Interviewer: The surface this antibody covers is a mostly helical patch, with a few loop residues, on a DUF721 domain-containing protein from Bacteroidales.

The target sequence is: MSRVARKTAVSLSEAIQEYLKVAKLSAGLNTQRIFAAWDAASGAGRYTVRRFFRDGRLYITVDSSVVRSQLSFQRDVLIEKINALLAQDELFTRDDARVGIVKELILK

The starting antibody Fv is: VH: QVQLVQSGAEVKKPGASVKVSCKASGYTFTKYLINWMRQAPGQGLEWMGWISAEDGHTTYADKFQGRVTFTLDTSISTAYMELSRLRSDDTAVYYCARASDDNIFALDYWGQGTLVTVSS VL: DVVMTQSPLSLPVTLGQPASISCRSSQSLLDNDGKNRLHWYLQKPGQSPQLLIYLASNRFSGVPDRFSGSGSGTDFTLKISRVEAEDVGVYYCMQAFQLTWTFGQGTKLEIK

Predicted structure:
């Protein structure tokens, strides 16, 4: 493309909206790292039909009642493994070094 | 009484596939897992995976992922294990065994075993 | 993956004497409900394996009470109080804690 993109003045409102986009993208990247850590720690990625994370709670929906039961044996161990993976993940941005990122695992 | 009866011995060439059957009786087939194990001559037991007779979900051991397929025919209470791209080191006795899908997951009843020999 | 390590791998025993087989896991097998997800099997010569002990310490139906299982976490023991000729075979532990299950290498019990 040989043409320079047209410059436009950025209003204060537009600057605030760009900041909010970047913050939202950073939170989205962290969430994707949490989901990757779930798949690595559990080995259950192929059975996981939904992943959701909010406020320290990782919600996992699996399509097998047997797999859900087996994962429930491991709940505390999986939380520890996930947080250990995140602590070593250079793509993950920690907000509070004192607290593990995943506090609770909810299996559905 | 609970019984698992497997198909007979098979001789295969490298590169072929084998399909072993496991016919269950004496219990409600759809309430349990069917597990598959193998044992090479003079070696220990090796777990290959399971299939849930309730819903057909499978778990395969990593070593066999991509080469093994478990299937069911619930109308005749039968499970099948198919192993593809056979190699000489797949020569083993193959066992099926059941486990309940509740809380224990112990292999409480076993088939008699099926010898699969892979040779050129 | 959880590695299951048995010792000894070969166990010669005099008839009527006790026997003890160790099984160690690379990770704890204690679940959130306080159950150890470890099972023991016996494979007699020329036979299919049979379940002996489930959840570390529970004898399966028909198993003689000379067999007992104990242990927790990573260390488990199968004991035979008085070995009989019919106890000859290979003993396997198995973890059922993870999605994928693992046997130990086996312990071959023989009569001296």
């Amino acid at each position: 493309m040989s043409r320079v993109a047209r410059k436009t003045a950025v209003s204060l409102s537009e600057a605030i909206q760009e900041y909010l986009k970047v913050a939202k993208l950073s939170a989205g990247l962290n969430t994707q790292r949490i989901f990757a850590a779930w798949d690595a720690a559990s080995g259950a990625g192929r059975y996981t039909v939904r992943r959701f994370f909010r406020d320290g709670r990782l919600y996992i929906t699996v399509d097998s009642s047997v797999v859900r039961s087996q994962l429930s044996f491991q709940r505390d161990v999986l939380i520890e493994k996930i947080n250990a993976l995140l602590a070593q993940d250079e793509l993950f941005t920690r907000d509070d070094a004192r607290v593990g990122i995943v506090k609770e695992l909810i299996l559905k | 009484q609970v019984q698992l009866v497997q198909s007979g011995a098979e001789v295969k060439k490298p590169g072929a596939s084998v399909k072993v059957s496991c016919k269950a009786s004496g219990y409600t087939f759809t309430k349990y897992l069917i597990n598959w194990m193998r044992q090479a001559p003079g070696q220990g037991l090796e777990w290959m995976g399971w299939i849930s007779a309730e819903d057909g979900h499978t778990t395969y051991a990593d070593k066999f992922q991509g080469r093994v397929t478990f299937t069911l025919d619930t109308s005749i209470s039968t499970a099948y294990m198919e192993l593809s791209r056979l190699r000489s080191d797949d020569t083993a006795v193959y066992y099926c065994a059941r486990a309940s899908d509740d809380n224990i997951f112990a292999l409480d009843y076993w088939g008699q075993g099926t010898l699969v020999t892979v040779s050129s | 993956d959880v590695v299951m390590t048995q010792s000894p791998l070969s166990l010669p025993v005099t008839l009527g004497q006790p026997a003890s087989i160790s099984c160690r896991s690379s990770q704890s097998l204690l679940d959130n409900d306080g159950k150890n997800r470890l099972h023991w099997y016996l494979q007699k010569p020329g036979q299919s394996p049979q379940l002996l002990i489930y959840l570390a310490s529970n004898r399966f139906s028909g198993v003689p009470d000379r067999f007992s299982g104990s242990g927790s976490g990573t260390d488990f023991t199968l004991k035979i109080s008085r070995v009989e000729a019919e106890d000859v075979g290979v003993y396997y532990c198995m973890q059922a804690f993870q999605l994928t299950w693992t046997f130990g290498q086996g312990t071959k019990l023989e009569i001296k």

Numbering runs sequentially along each chain and follows no antibody scheme. How do the two meet?

Designer: All the structures and binding effects here are computed predictions, not experimental findings. Heavy-chain Leu33, Trp50 and Phe105 gather around target Val66, while the CDR-H2 loop reaches target Tyr47, Asp63 and Ser64. On the light chain, CDR-L1 meets target Phe73, and CDR-L3 covers target Val67, Gln70, Leu71 and Gln74. Each round is compared with the template, meaning the best design so far.

Interviewer: Could you check whether light-chain Q98Y gives the target a stronger partner than the starting design?

Designer: No, it gives a weaker one in the prediction. In CDR-L3, Gln98 only grazes target Gln70, Gln74 and Lys81. Tyrosine rests against Gln74 and hydrogen-bonds to Gln70 through its backbone, and light-chain Asn32 gains a bond to the backbone of target Ser72. These added contacts don't explain the loss. The starting design remains the template.

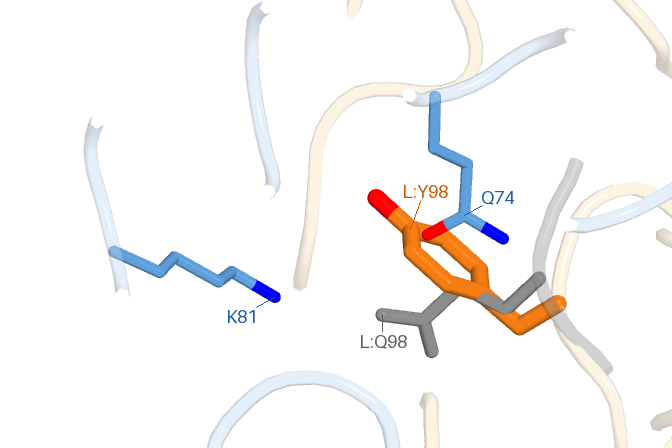
Light-chain Q98Y, with the old side chain gray, the new one orange, and target Gln74 and Lys81 blue. In every panel, a dashed line is a polar contact in that particular model; the text follows the consensus of the predictions, so the two can differ.

Interviewer: Is light-chain R37I harmful or helpful?

Designer: Harmful, according to the prediction, so it is dropped. Arg37 in CDR-L1 lies against target Phe73, and so does isoleucine. New contacts even appear elsewhere, including a hydrogen bond from heavy-chain Glu54 to target Ser65. Arginine may offer something that isoleucine cannot, such as a flat, positively charged group beside the aromatic ring.

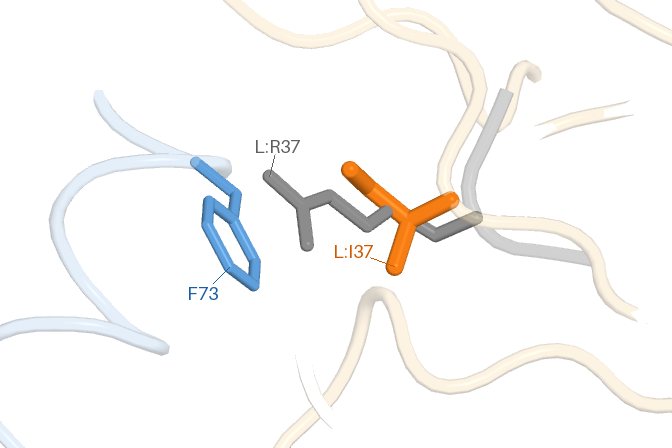
Light-chain R37I beside target Phe73.

Interviewer: If heavy-chain H57F and light-chain Q98Y were the only differences from the template, would binding remain the same?

Designer: No, it is predicted to increase, and both mutations enter the template. In CDR-H2, His57 touches target Asp63 and Ser64 and hydrogen-bonds to the Asp63 backbone. Phenylalanine gives up that bond, keeps both neighbors and reaches target Tyr47. Heavy-chain Thr58 and Thr59 lose their hydrogen bonds to Tyr47, with Thr59 leaning on it instead. Light-chain Tyr98 again meets target Gln74.

Since Q98Y alone does worse, H57F appears to make the difference, perhaps because a nonpolar ring suits the surface beside Tyr47.

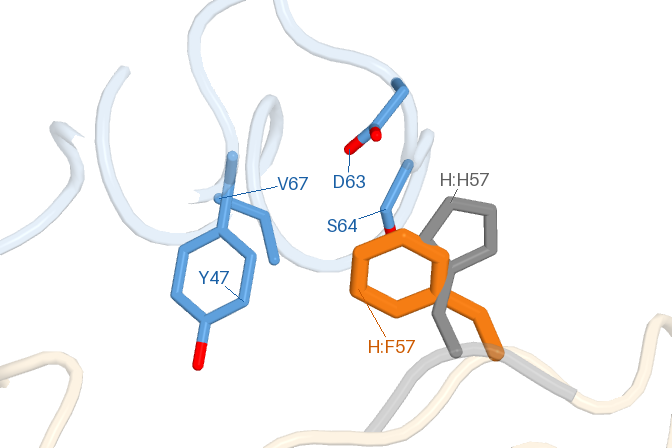
Heavy-chain H57F among target Tyr47, Asp63, Ser64 and Val67.

Interviewer: Does light-chain D31F give the target a stronger partner than this new template?

Designer: No, a far weaker one is predicted, and Asp31 stays. This CDR-L1 aspartate sits against target Phe73. A second ring might seem a natural match, but the variant has no reliable modelled placement, so its contacts can't be read. The loop may have too little room, or may need aspartate to hold its shape.

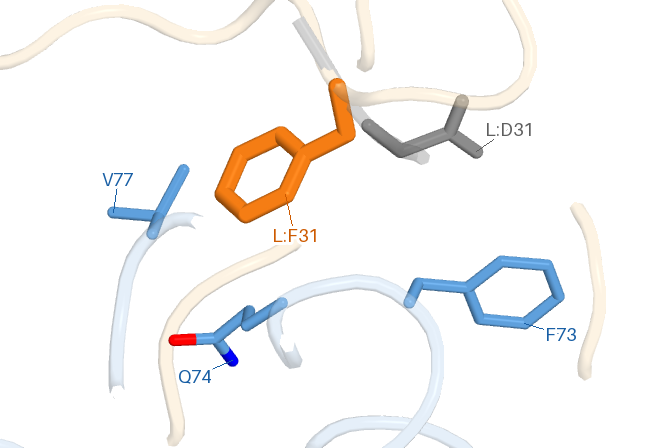
Light-chain D31F with target Phe73, Gln74 and Val77.

Interviewer: Are light-chain R37Y and Y98Q together harmful or helpful?

Designer: Very harmful, by the prediction, and neither is kept. Tyr37 touches target Phe73 as arginine does, while Gln98 trades the ring's contact with target Gln74 for a backbone hydrogen bond to target Gln70. Light-chain Asn32 loses its bond to the backbone of target Asp76, and heavy-chain Phe105 replaces heavy-chain Asn103 against Phe73. This round alone cannot divide the blame.

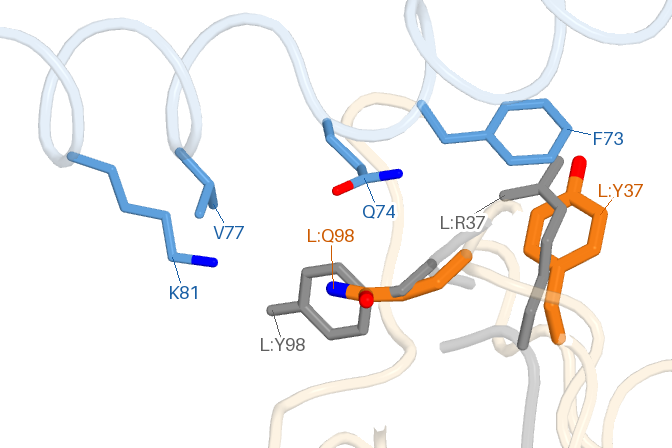
Light-chain Y98Q and R37Y with target Phe73, Gln74, Val77 and Lys81.

Interviewer: If only heavy-chain N103P and light-chain Y98Q were changed, would binding stay the same?

Designer: No, it is expected to decrease, so the template stands. Proline preserves the contact that Asn103, in CDR-H3, makes with target Phe73, while Gln98 merely brushes target Gln74 and Lys81. Heavy-chain Asp102 gains a hydrogen bond to target Ser69. The cost could come from removing the tyrosine ring, from constraining the loop with proline, or from both.

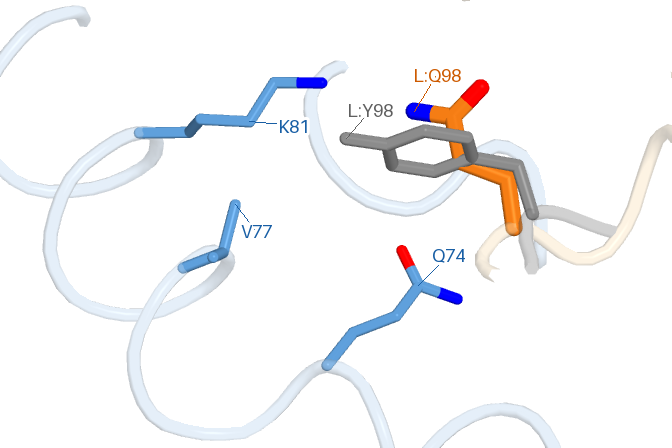
Light-chain Y98Q near target Gln74, Val77 and Lys81.

Interviewer: Could you check whether light-chain Y98L makes a stronger partner?

Designer: It makes a much weaker one in the prediction, and Tyr98 stays. Tyrosine lies against target Gln74, whereas the leucine variant cannot be placed with confidence. I infer that being hydrophobic is not enough here, and that a flat ring may fit better than a branched chain.

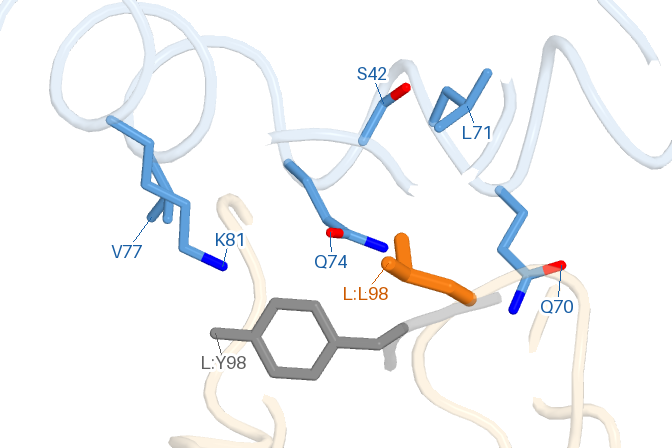
Light-chain Y98L with target Ser42, Gln70, Leu71, Gln74, Val77 and Lys81.

Interviewer: Is light-chain R37Y harmful or helpful on its own?

Designer: Very harmful to predicted binding, even with light-chain Tyr98 in place, so Arg37 stays. Tyrosine still touches target Phe73, but light-chain Asn32 loses its hydrogen bonds to the backbone of target Phe73 and Asp76, and light-chain Leu99 leaves target Val67. The rigid ring seems to keep the local contact while unsettling the grip around it.

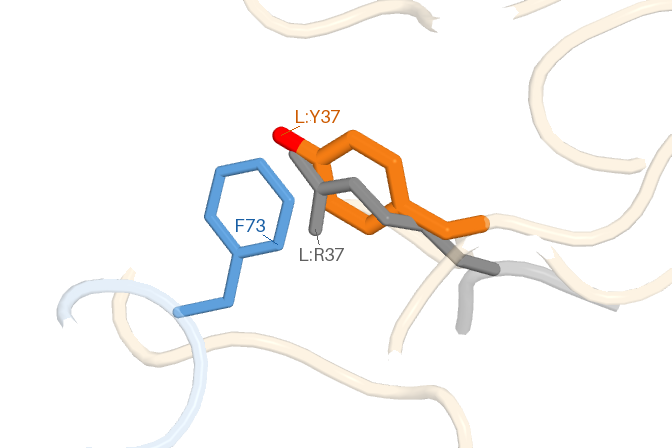
Light-chain R37Y beside target Phe73.

Interviewer: With heavy-chain F105M and light-chain Y98M as the only differences, would binding remain the same?

Designer: No, it is predicted to fall sharply, and both are discarded. In the template, Phe105 of CDR-H3 covers target Val66 and Gln70, and Tyr98 meets target Gln74. With methionines, no dependable arrangement emerges. Flexible chains may fail to supply the shape of the rings, though the two effects can't be separated.

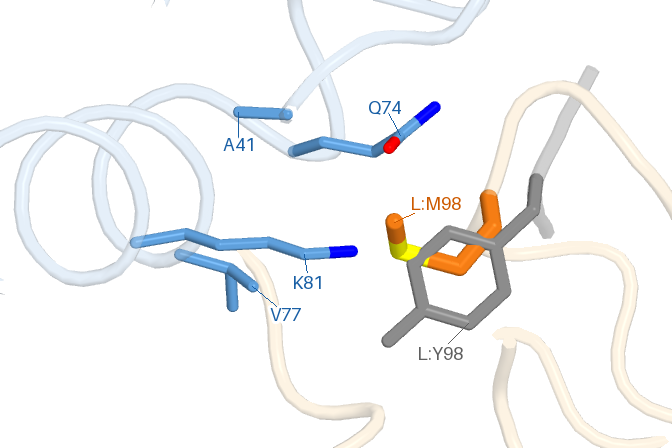
Light-chain Y98M with target Ala41, Gln74, Val77 and Lys81.

Interviewer: Do heavy-chain T59K and light-chain N32S give the target a stronger partner?

Designer: No, a roughly equivalent one is predicted, so the template is unchanged. Lys59 in CDR-H2 rests on target Tyr47, as threonine does. In CDR-L1, Asn32 hydrogen-bonds to the target backbone at Ser72 and Asp76, while the shorter serine does so at Phe73, Arg75 and Asp76. Both also make a backbone-to-backbone bond with Phe73. The mutations could each be neutral, or they could cancel.

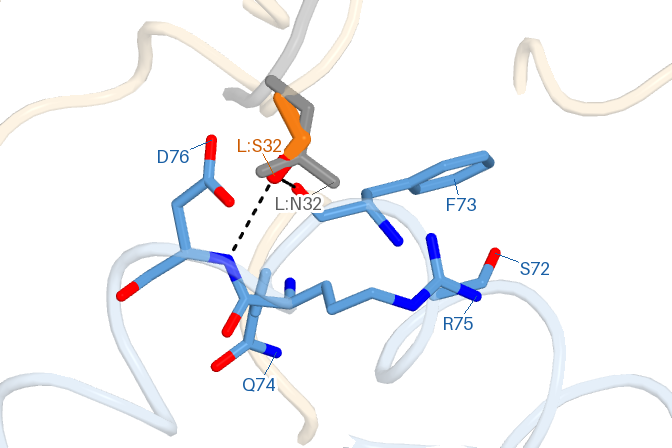
Light-chain N32S along target Ser72, Phe73, Gln74, Arg75 and Asp76.

Interviewer: Is heavy-chain T59W with light-chain R37L harmful or helpful?

Designer: Very harmful, the prediction says, and neither goes forward. Thr59 touches target Tyr47 and Arg37 touches target Phe73, but where their replacements sit is uncertain. Losing arginine is a plausible cause, given the earlier rounds, although bulky tryptophan could also crowd its site.

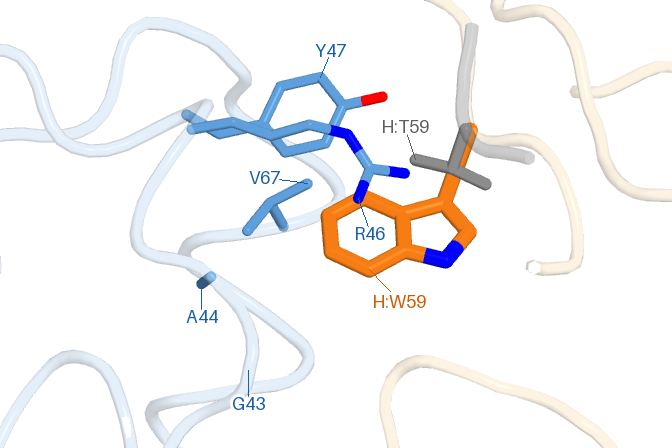
Heavy-chain T59W with target Gly43, Ala44, Arg46, Tyr47 and Val67.

Interviewer: If heavy-chain T58W and light-chain L30K were the only changes, would binding hold steady?

Designer: No, computed binding decreases, so both are set aside. Thr58 in CDR-H2 only skims target Tyr47. Tryptophan lies against target Arg46, and its backbone hydrogen-bonds to Arg46 and Tyr47. In CDR-L1, Leu30 has a faint contact with target Val77, while lysine finds no lasting partner. The contacts mostly grow, so they don't account for the decline.

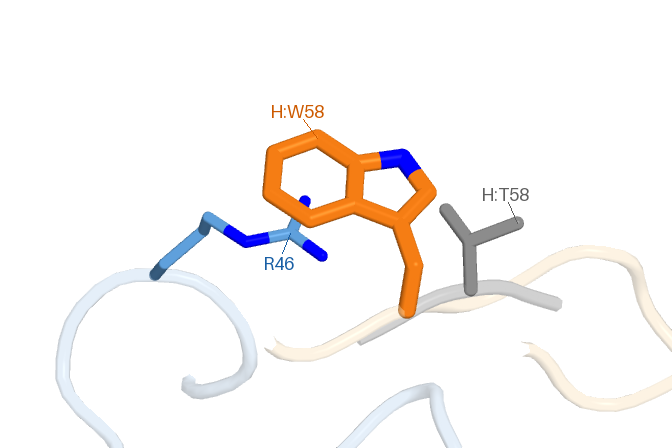
Heavy-chain T58W beside target Arg46.

Interviewer: Could you check whether heavy-chain L33D with light-chain R37Y makes a stronger partner?

Designer: The predicted partner is far weaker, and the template stays. Leu33 in CDR-H1 makes a nonpolar contact with target Val66, and Arg37 meets target Phe73. The variant has no trustworthy bound arrangement. A charge against valine is probably unfavorable, but R37Y is very damaging alone, so the aspartate's share is unknown.

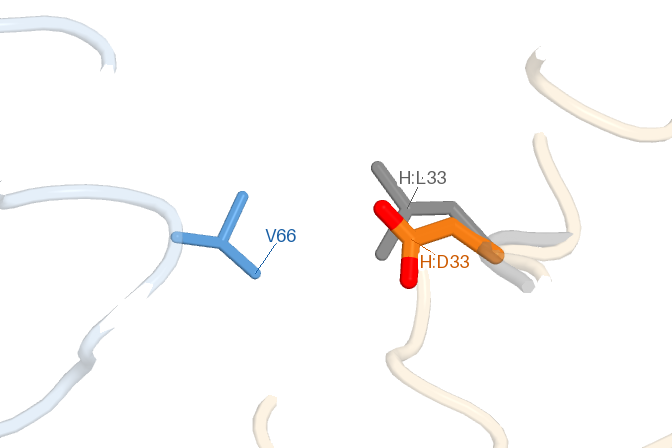
Heavy-chain L33D near target Val66, with the variant laid onto the earlier design's pose.

Interviewer: Is light-chain D33N harmful or helpful?

Designer: Helpful, according to the prediction, and it joins the template. Asp33 in CDR-L1 has no consistent contact with the target, and asparagine only just reaches target Phe73, which explains little. The mutation removes a negative charge while keeping nearly the same shape. That might ease repulsion from target Asp76, or lower the cost of shedding water near Phe73.

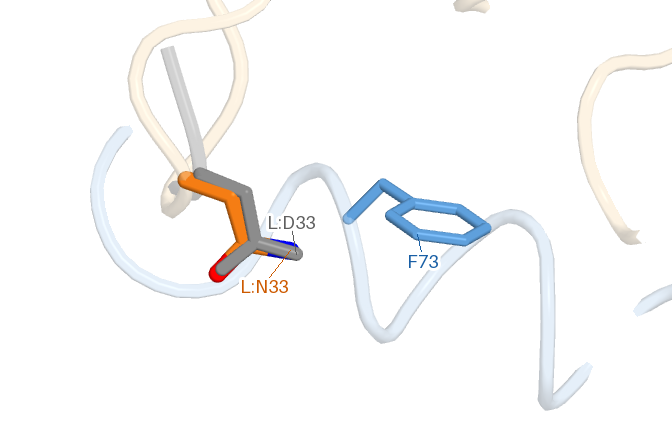
Light-chain D33N near target Phe73.

Interviewer: If light-chain N32S and T100Q were the only differences from that template, would binding remain the same?

Designer: No, it is predicted to increase, and both are carried forward. Here Asn32 hydrogen-bonds to the target backbone at Ser72, Phe73 and Asp76. Serine bonds at Phe73, Arg75 and Asp76, so its small hydroxyl seems to fit this stretch. Position 100 in CDR-L3 makes no stable target contact as either threonine or glutamine, so any effect there is probably indirect. N32S brings no net gain in its earlier pairing, and I can't credit either mutation alone.

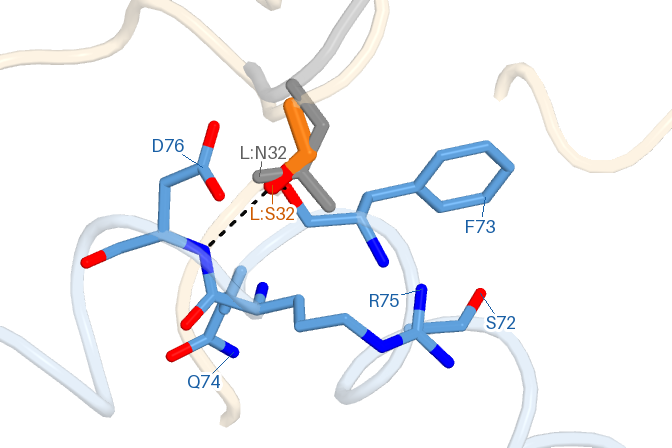
Light-chain N32S with target Ser72, Phe73, Gln74, Arg75 and Asp76.

Interviewer: Does light-chain S32L give the target a stronger partner?

Designer: No, a far weaker one in the prediction, and Ser32 stays. Leucine keeps the backbone-to-backbone bond with target Phe73 and presses against Phe73 and Arg75, but it cannot make serine's side-chain hydrogen bonds. Light-chain Phe97 also loses touch with target Val77. Leucine likely covers polar backbone groups without giving them a partner.

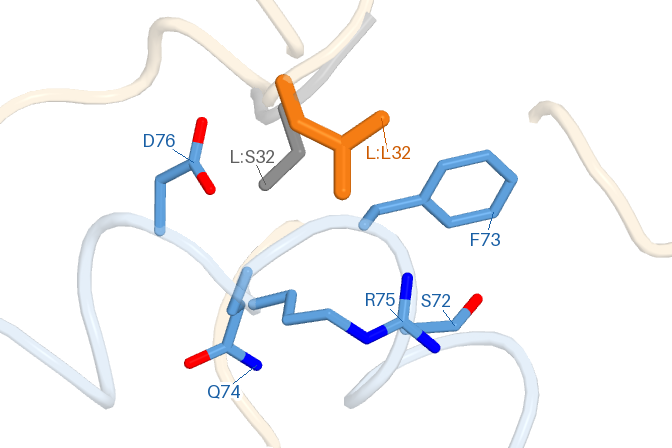
Light-chain S32L along target Ser72, Phe73, Gln74, Arg75 and Asp76.

Interviewer: Are light-chain N36S and R37I harmful or helpful?

Designer: Harmful, as modelled, so neither is kept. Position 36 in CDR-L1 has no regular target contact before or after. Ile37 still meets target Phe73, but light-chain Ser32 loses its side-chain bond to that residue's backbone, and heavy-chain Asn103 lets go of target Ser69 and Phe73. The result agrees with R37I alone and says little about N36S.

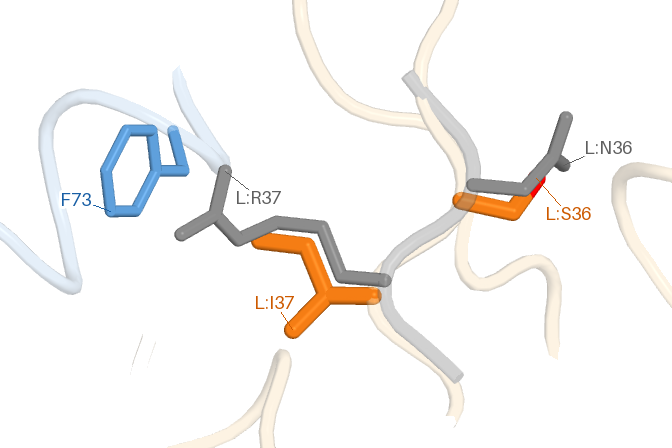
Light-chain R37I and N36S with target Phe73.

Interviewer: If heavy-chain S100L and I104S were the only differences, would binding remain the same?

Designer: Yes, it is expected to stay about the same, and the template is retained. Neither CDR-H3 position engages the target steadily, with the old or the new side chain, which may be why the swaps are tolerated. Heavy-chain Asn103 loses its hydrogen bond to target Ser69 without an evident net cost.

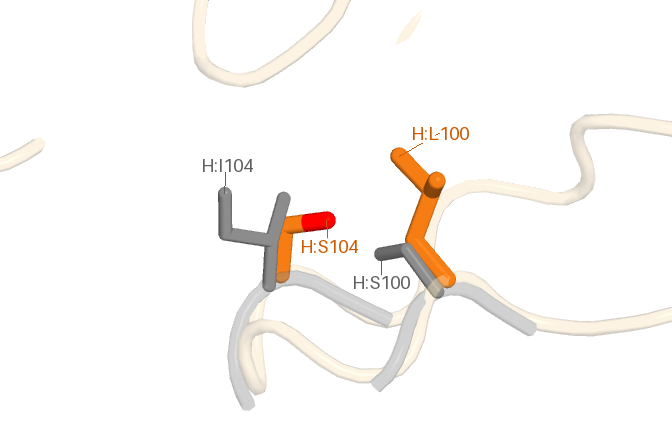
Heavy-chain S100L and I104S, with no target residue close enough to be drawn.

Interviewer: Which design comes out best overall?

Designer: The one carrying heavy-chain H57F and light-chain N32S, D33N, Q98Y and T100Q. It is predicted to bind far better than the start, and its interface is modelled with confidence.

Its sequence is: VH: QVQLVQSGAEVKKPGASVKVSCKASGYTFTKYLINWMRQAPGQGLEWMGWISAEDGFTTYADKFQGRVTFTLDTSISTAYMELSRLRSDDTAVYYCARASDDNIFALDYWGQGTLVTVSS VL: DVVMTQSPLSLPVTLGQPASISCRSSQSLLDSNGKNRLHWYLQKPGQSPQLLIYLASNRFSGVPDRFSGSGSGTDFTLKISRVEAEDVGVYYCMQAFYLQWTFGQGTKLEIK

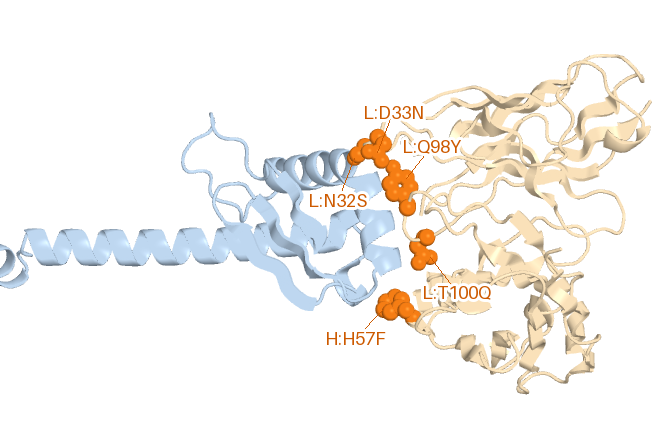
The whole final complex, with the target pale blue, the binder pale orange, and side chains that differ from the start as orange spheres.

Interviewer: What does this target want from a binder?

Designer: The predictions favor nonpolar cover over target Val66 and Val67, supplied by heavy-chain Leu33, Trp50, Phe57 and Phe105 and light-chain Leu99, with Phe57 and Leu99 also reaching target Tyr47. They favor aromatic rings against target Gln74, from light-chain Phe97 and Tyr98, although tyrosine is supported only alongside heavy-chain Phe57. Trp50, Phe97 and Leu99 are never varied, so their roles rest on modelled contacts alone.

Around target Phe73, the preferred light-chain residues are Asp31, Arg37, a neutral Asn33, and a small hydrogen-bonding side chain such as Ser32 for the target backbone.

On the light chain, the predictions argue against phenylalanine at 31, leucine at 32 or 98, and isoleucine or tyrosine at 37. Every variant lacking Arg37 fares worse, even when it gains contacts elsewhere. Although target Phe73 is hydrophobic, the favored designs keep these CDR-L1 neighbors polar.